# A helical minibinder for a Haloferax rhodanese-like protein

The target is a rhodanese-like domain-containing protein from the archaeon Haloferax, and the sequence used here may be just one domain of it.

Target sequence: MDSEISPEKVAERLDSDDPPLVVDVSTPPEFALKHIPGSLNVPLSDLYSHLDRLSEADHIVTVCPRGEASLQAVRLLSAYEGTNDATIESMAGGLDAWDGPLESDADD

The site is mostly helical. The target's helices contribute the stretch from Leu44 to Tyr48, along with Leu51, Gln72, Arg75, Leu76 and Ala79, while its Tyr80, Glu81 and Asn84 lie in loops. The binder is a small protein of 73 residues.

Starting design: SRERLRRLLELLEVYAEISRDPKDIYGVVSFAVRQAPEENKPLFEEYREIVKNSDDAYKAFLLLIKKIEKILN

Here is the predicted structure of the unmutated complex.
């Protein structure tokens, strides 16, 4: 089951009273280059070691640069018993399709 | 707890697609030991040690996945 959410809907949800946790599965260099403000960087290959940290979230949006790795993250989070009750969605098109605010650690 | 084992298989299959690094493989198998149904824990414990000691951790990981598939089929 593919769970995707448009970037426009993500932006709407981030402005709401109950925003999702944004989990950015990009590599650390990719994350430093650009990411959605407030997102948590958990590289995809290391996601298994962070699943406990994510177990308290009711709504998770996974992101990456193109929207492909974040779909794999949905599969992992949906398989894990501690997170499988959450609403877990991948942002379609990734950061390449994102028109909202971005932060960069590289400017610091 | 057949459903829990199936979910764990799915997680392992995704990781087989995204990493061949022995440290990642050891980590995810160790996670699987903690998550596995009691009756299946010995299998995961066996492969945790095989992966730790193997010259080819990825091959051992794929063998584990095949054994789980056989149990579920």
């Amino acid at each position: 089951m593919d769970s995707e959410i448009s970037p426009e809907k993500v932006a709407e949800r981030l402005d709401s009273d109950d925003p999702p946790l944004v989990v950015d599965v990009s590599t650390p260099p990719e994350f430093a280059l650009k990411h959605i403000p407030g997102s948590l960087n958990v590289p995809l290959s290391d996601l298994y070691s962070h699943l406990d940290r994510l177990s308290e979230a009711d709504h998770i949006v996974t992101v990456c640069p193109r929207g492909e790795a974040s779909l794999q993250a949905v599969r992992l989070l949906s398989a894990y018993e501690g997170t499988n009750d959450a609403t877990i969605e991948s942002m379609a098109g990734g950061l390449d399709a994102w028109d909202g605010p971005l932060e960069s650690d590289a400017d610091d | 707890s057949r459903e829990r084992l199936r979910r764990l298989l799915e997680l392992l299959e995704v990781y087989a697609e995204i990493s061949r690094d022995p440290k990642d493989i050891y980590g995810v198998v160790s996670f699987a030991v903690r998550q596995a149904p009691e009756e299946n824990k010995p299998l995961f414990e066996e492969y945790r040690e095989i992966v730790k000691n193997s010259d080819d951790a990825y091959k051992a990981f794929l063998l584990l996945i095949k054994k789980i598939e056989k149990i579920l089929n």

On the binder's first helix, Leu11 and Val14 rest against target Leu76, Val14 also meets Arg75, and Ile18 lies against Leu44. Binder Tyr15 hydrogen-bonds to the target backbone at Leu44, Leu47 and Tyr48. Binder Arg4 forms a salt bridge with target Glu81, and binder Glu17 pairs with Arg75 and hydrogen-bonds to Gln72. From the second helix, Val28 and Phe31 lean on target Tyr48, with Phe31 also reaching Leu51.

All structures and binding effects described here are computed, not measured. Each step makes one replacement in the binder and is compared with the working design, the best one so far.

## The second helix opposite target Ser45 and Tyr48

Step 1 puts tyrosine in place of Asp24, and predicted binding is weaker. The aspartate only grazes target Ser45 and Tyr48. With tyrosine, the model cannot place the binder confidently, so there are no new contacts to interpret. The ring may be too bulky for this spot. Asp24 stays.

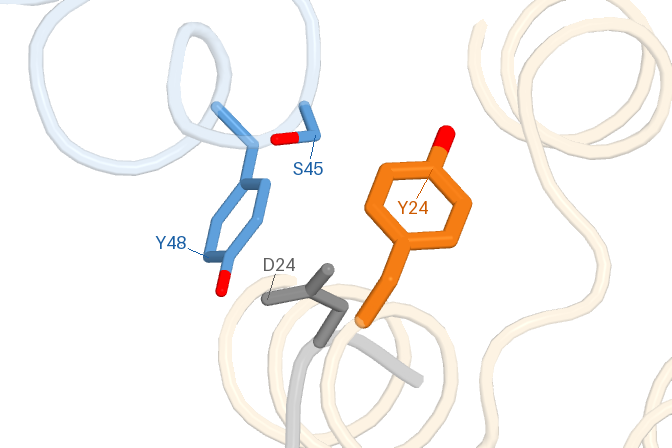
Tyrosine in place of Asp24, with the old side chain in gray, the new one in orange, and target Ser45 and Tyr48 in blue. Only one of the repeated predictions is pictured each time, with dashes for its possible hydrogen bonds; the discussion ignores those that don't recur across predictions.

In step 2, glutamine in place of Gly27 is predicted to weaken binding greatly. Glycine has no side chain, yet it already brushes target Tyr48, which suggests that the helix passes close to that residue. The glutamine variant yields no reliable complex, plausibly for lack of room, and is dropped.

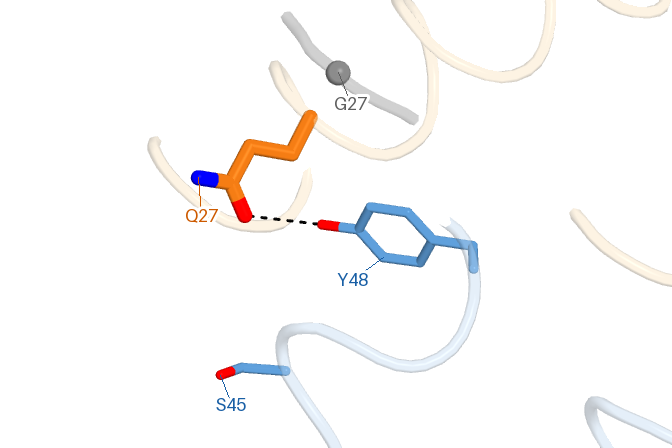
Glutamine in place of Gly27, shown with target Ser45 and Tyr48.

With phenylalanine in place of Asp24, the design in step 3 is expected to be a weaker binder. The aspartate's light touch on target Ser45 and Tyr48 again gives way to an uncertain placement. Phenylalanine is tyrosine without the hydroxyl, so the shared ring is the likelier problem. The starting design is still the working design.

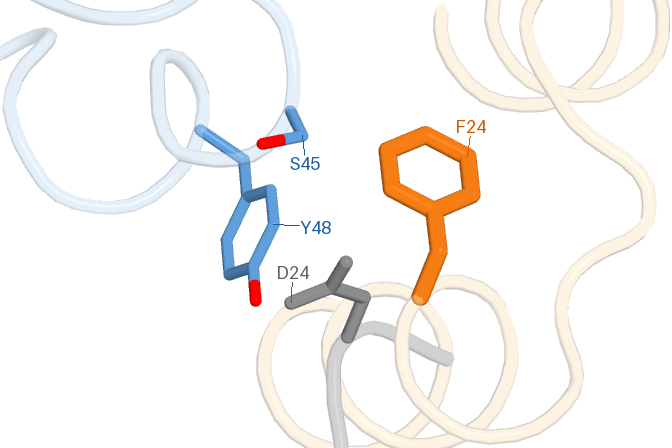
Phenylalanine in place of Asp24, beside target Ser45 and Tyr48.

## Around target Leu44 and Ser45

Step 4 tries serine in place of Ile18, which makes the design far less likely to bind, by the model. From the first helix, isoleucine covers target Leu44, a pairing that shields both nonpolar side chains from water. Serine is short and polar and probably cannot do the same, although its complex is too uncertain to show this. Ile18 is kept.

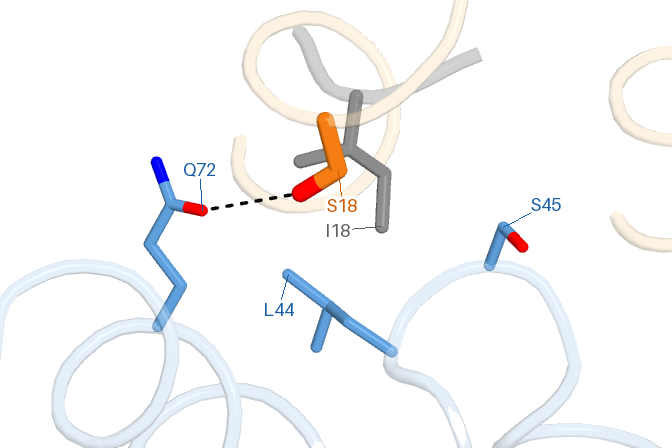
Serine in place of Ile18, with target Leu44, Ser45 and Gln72.

Alanine in place of Ile18, in step 5, is predicted to be strongly deleterious. Here too, no dependable bound arrangement emerges. Because alanine is nonpolar, serine's polarity is unlikely to be the whole explanation, and both may simply be too short to cover target Leu44. The working design is unchanged.

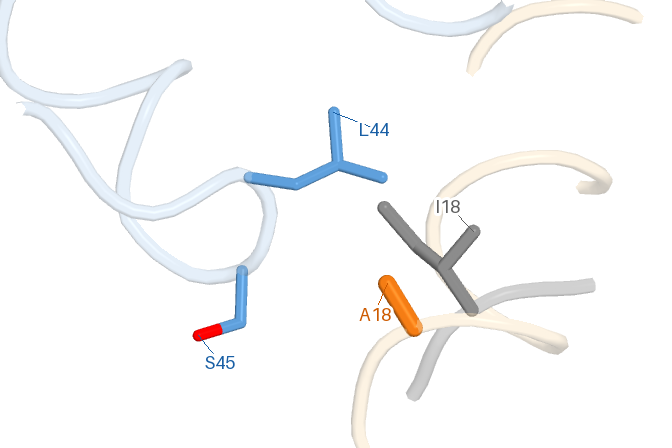
Alanine in place of Ile18, near target Leu44 and Ser45.

Step 6 puts threonine in place of Asp24 and is predicted to strengthen binding. Like aspartate, threonine only skims target Ser45 and Tyr48, while elsewhere binder Glu10 gains a contact with target Ala79. The local contacts do not explain the gain, but shedding a charge without adding a bulky ring may suit this edge of the interface. Thr24 enters the working design.

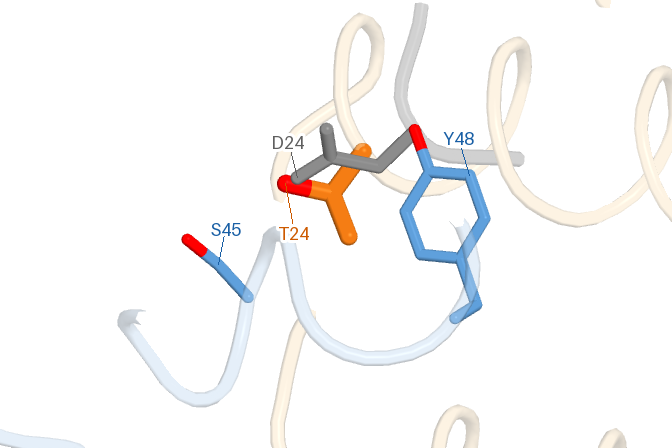
Threonine in place of Asp24, alongside target Ser45 and Tyr48.

In step 7, with methionine in place of Ile18, predicted binding is much weaker. In the working design, isoleucine touches target Leu44 and Gln72, and methionine reaches the same partners. Read alongside serine and alanine, this suggests that the position needs isoleucine's compact, branched shape as well as nonpolar bulk. The methionine is discarded.

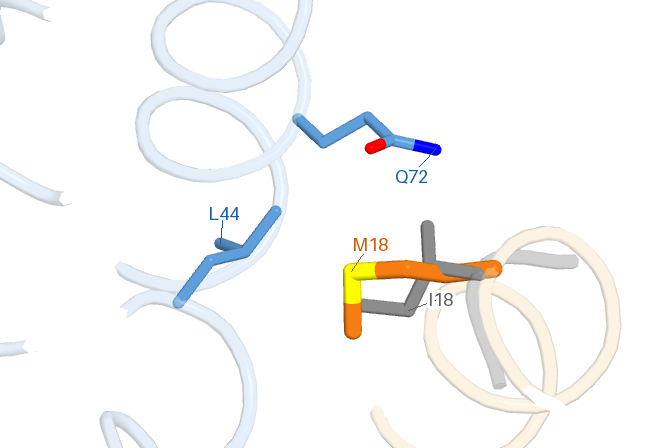
Methionine in place of Ile18, with target Leu44 and Gln72.

## The first helix along target Arg75 to Asn84

Threonine in place of Arg7, in step 8, is predicted to weaken binding. Arginine makes only glancing contact with target Ala79, Glu81 and Asn84, whereas threonine hydrogen-bonds to the Ala79 backbone and rests on Tyr80. Added contacts need not mean a better design. One possible cost is that threonine, which branches next to the backbone, is less comfortable within a helix. Arg7 remains.

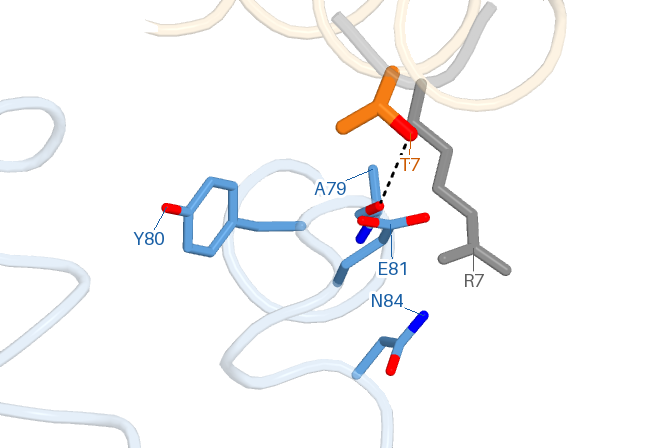
Threonine in place of Arg7, shown with target Ala79, Tyr80, Glu81 and Asn84.

Step 9 tries isoleucine in place of Val14, a replacement predicted to be roughly neutral. Both branched, nonpolar side chains sit against target Arg75 and Leu76. Binder Leu11 loses its contact with Leu76, which might offset anything the extra carbon offers. The working design keeps valine.

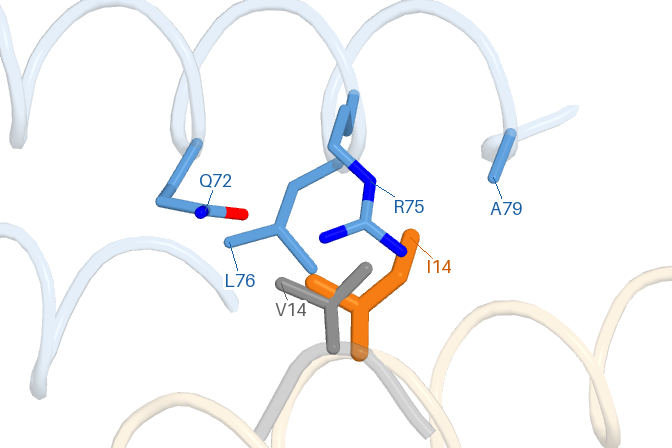
Isoleucine in place of Val14, among target Gln72, Arg75, Leu76 and Ala79.

With methionine in place of Arg7 in step 10, predicted binding is about the same. Methionine settles against target Tyr80 and Glu81, where arginine has only a loose association with the loop. Both residues favor helices more than threonine does, so helix preference may matter more here than contact. The replacement is not carried forward.

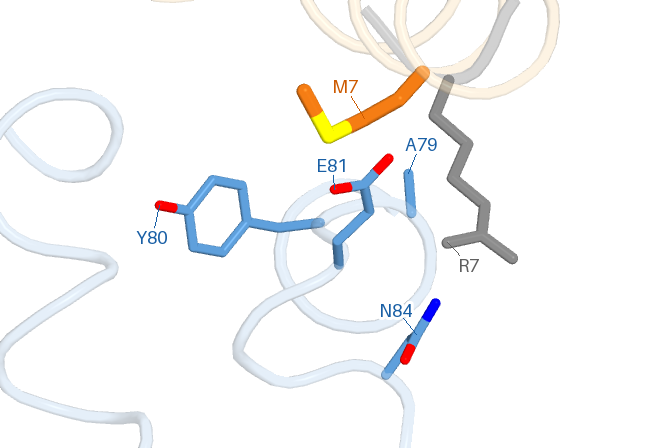
Methionine in place of Arg7, near target Ala79, Tyr80, Glu81 and Asn84.

Step 11 puts tyrosine in place of Arg4, leaving the design about as likely to bind, by the model. The arginine's initial salt bridge with target Glu81 has already faded to a marginal contact in the working design. Tyrosine lies against Glu81 to no evident benefit, suggesting that this end of the helix contributes little. Arg4 stays.

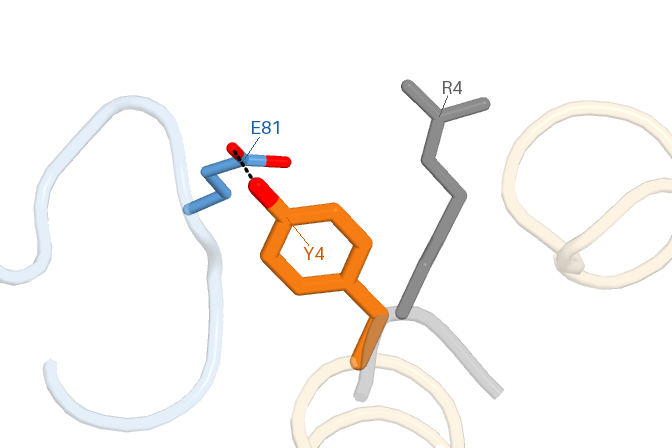
Tyrosine in place of Arg4, beside target Glu81.

## Along the binder's second helix

In step 12, alanine in place of Gly27 is predicted to be deleterious. Its methyl group presses on target Tyr48, which glycine only brushes, and binder Arg7 gains a contact with target Ala79. A methyl costs something and glutamine costs much more, as one would expect of a tight gap. Glycine is retained.

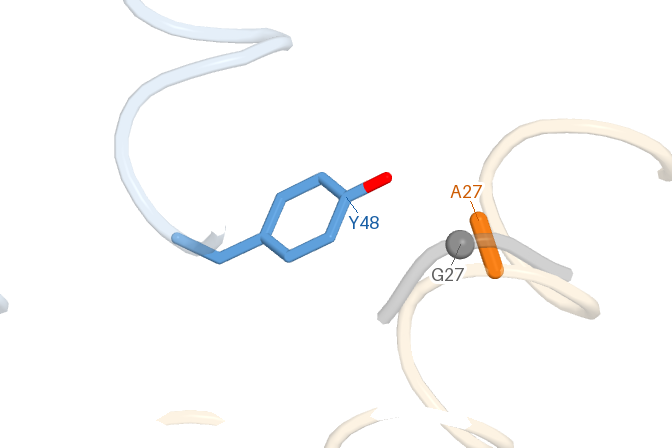
Alanine in place of Gly27, opposite target Tyr48.

Asparagine in place of Ser30, in step 13, leaves predicted binding essentially unchanged. Neither side chain makes lasting contact with the target, so exchanging one small polar residue for another probably leaves the interface alone. The working design keeps serine.

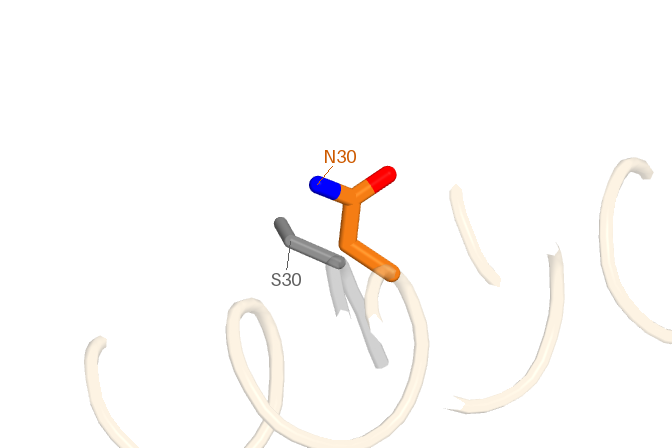
Asparagine in place of Ser30, with no target residue close enough to be drawn.

## The surface spanning target Tyr48, Leu76 and Ala79

Step 14 puts phenylalanine in place of Leu11, and the result is expected to be a much stronger binder. Leucine, on the first helix, reaches only target Leu76. The ring keeps that partner and also meets target Tyr48, Leu51, Ala79 and Tyr80, although binder Glu10 loses its hold on Ala79. Phenylalanine seems to fill a nonpolar hollow that leucine leaves partly empty, linking the two helical stretches of the site. Phe11 joins Thr24 in the working design.

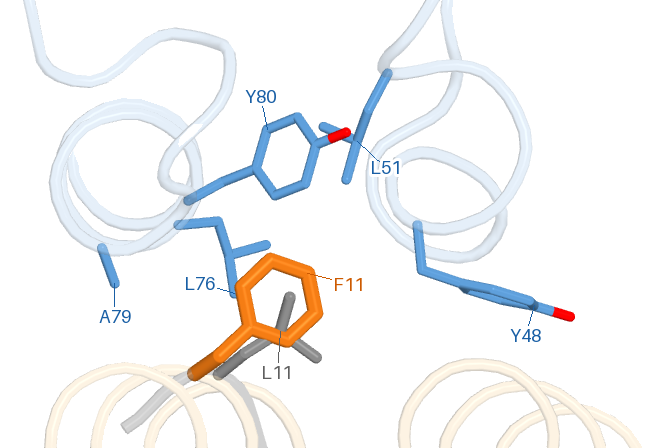
Phenylalanine in place of Leu11, with target Tyr48, Leu51, Leu76, Ala79 and Tyr80.

In step 15, proline in place of Glu10 is predicted to weaken binding sharply. Either residue scarcely touches target Ala79, but with proline, binder Phe11 loses Ala79 and binder Tyr15 loses target Ser45. A new contact between binder Arg7 and target Glu81 does not compensate. Proline lacks the backbone hydrogen that helical bonding needs, so it probably distorts the helix carrying both rings. Glu10 is kept.

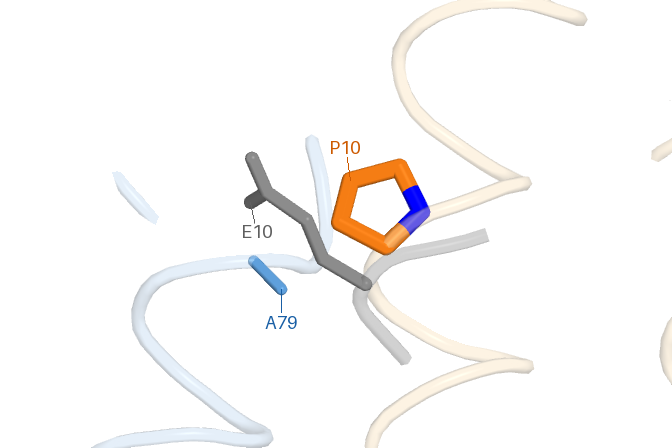
Proline in place of Glu10, near target Ala79.

With glutamine in place of Val14, the design in step 16 is far less likely to bind, by the model. Glutamine still meets target Arg75 and Leu76, but the salt bridge from binder Glu17 to Arg75 disappears. Since isoleucine is tolerated, the likely trouble is a longer, polar side chain that suits Leu76 poorly and disturbs the neighboring charge pair. Valine remains.

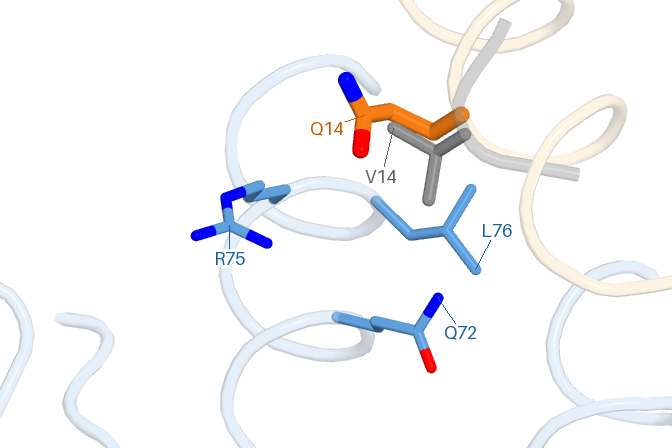
Glutamine in place of Val14, shown with target Gln72, Arg75 and Leu76.

Step 17 tries isoleucine in place of Val28, and predicted binding is weaker. Both lean on target Tyr48 from the second helix, so the contacts leave the difference unexplained. As at neighboring position 27, there may be little room for an extra carbon. The replacement is set aside.

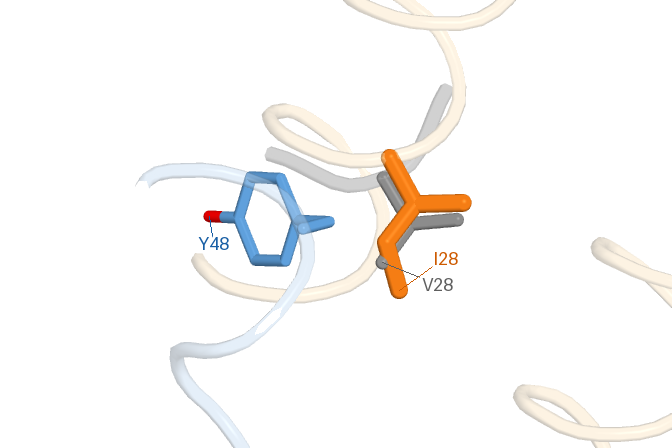
Isoleucine in place of Val28, beside target Tyr48.

## The interface as a whole

The best design carries phenylalanine in place of Leu11 and threonine in place of Asp24. It is expected to be a far stronger binder than the starting design, and its interface is modelled with confidence.

Final design: SRERLRRLLEFLEVYAEISRDPKTIYGVVSFAVRQAPEENKPLFEEYREIVKNSDDAYKAFLLLIKKIEKILN

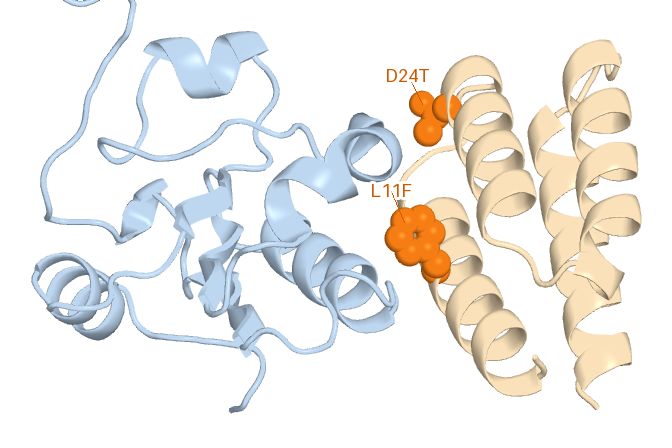
The whole final complex, with the target in pale blue, the binder in pale orange, and the changed side chains, Phe11 and Thr24, as orange spheres.

For this target, the predictions favor a nonpolar face on the binder's first helix. That means phenylalanine at position 11 to span target Tyr48, Leu51, Leu76, Ala79 and Tyr80, valine or isoleucine at 14 against target Arg75 and Leu76, and isoleucine at 18 against target Leu44 and Gln72. The modelled interface also retains binder Tyr15 bonded to the target backbone, binder Glu17 paired with Arg75, and binder Phe31 against Leu51 and Tyr80, though no step tests these positions.

On the second helix, the predictions favor compact residues facing target Tyr48: threonine at 24, glycine at 27 and valine at 28. The replacements tried at binder positions 4, 7 and 30 bring no gain. By the model, the things to avoid are aromatic rings at 24, added bulk at 27 or 28, a short or flexible side chain at 18, glutamine at 14, threonine at 7 and proline at 10.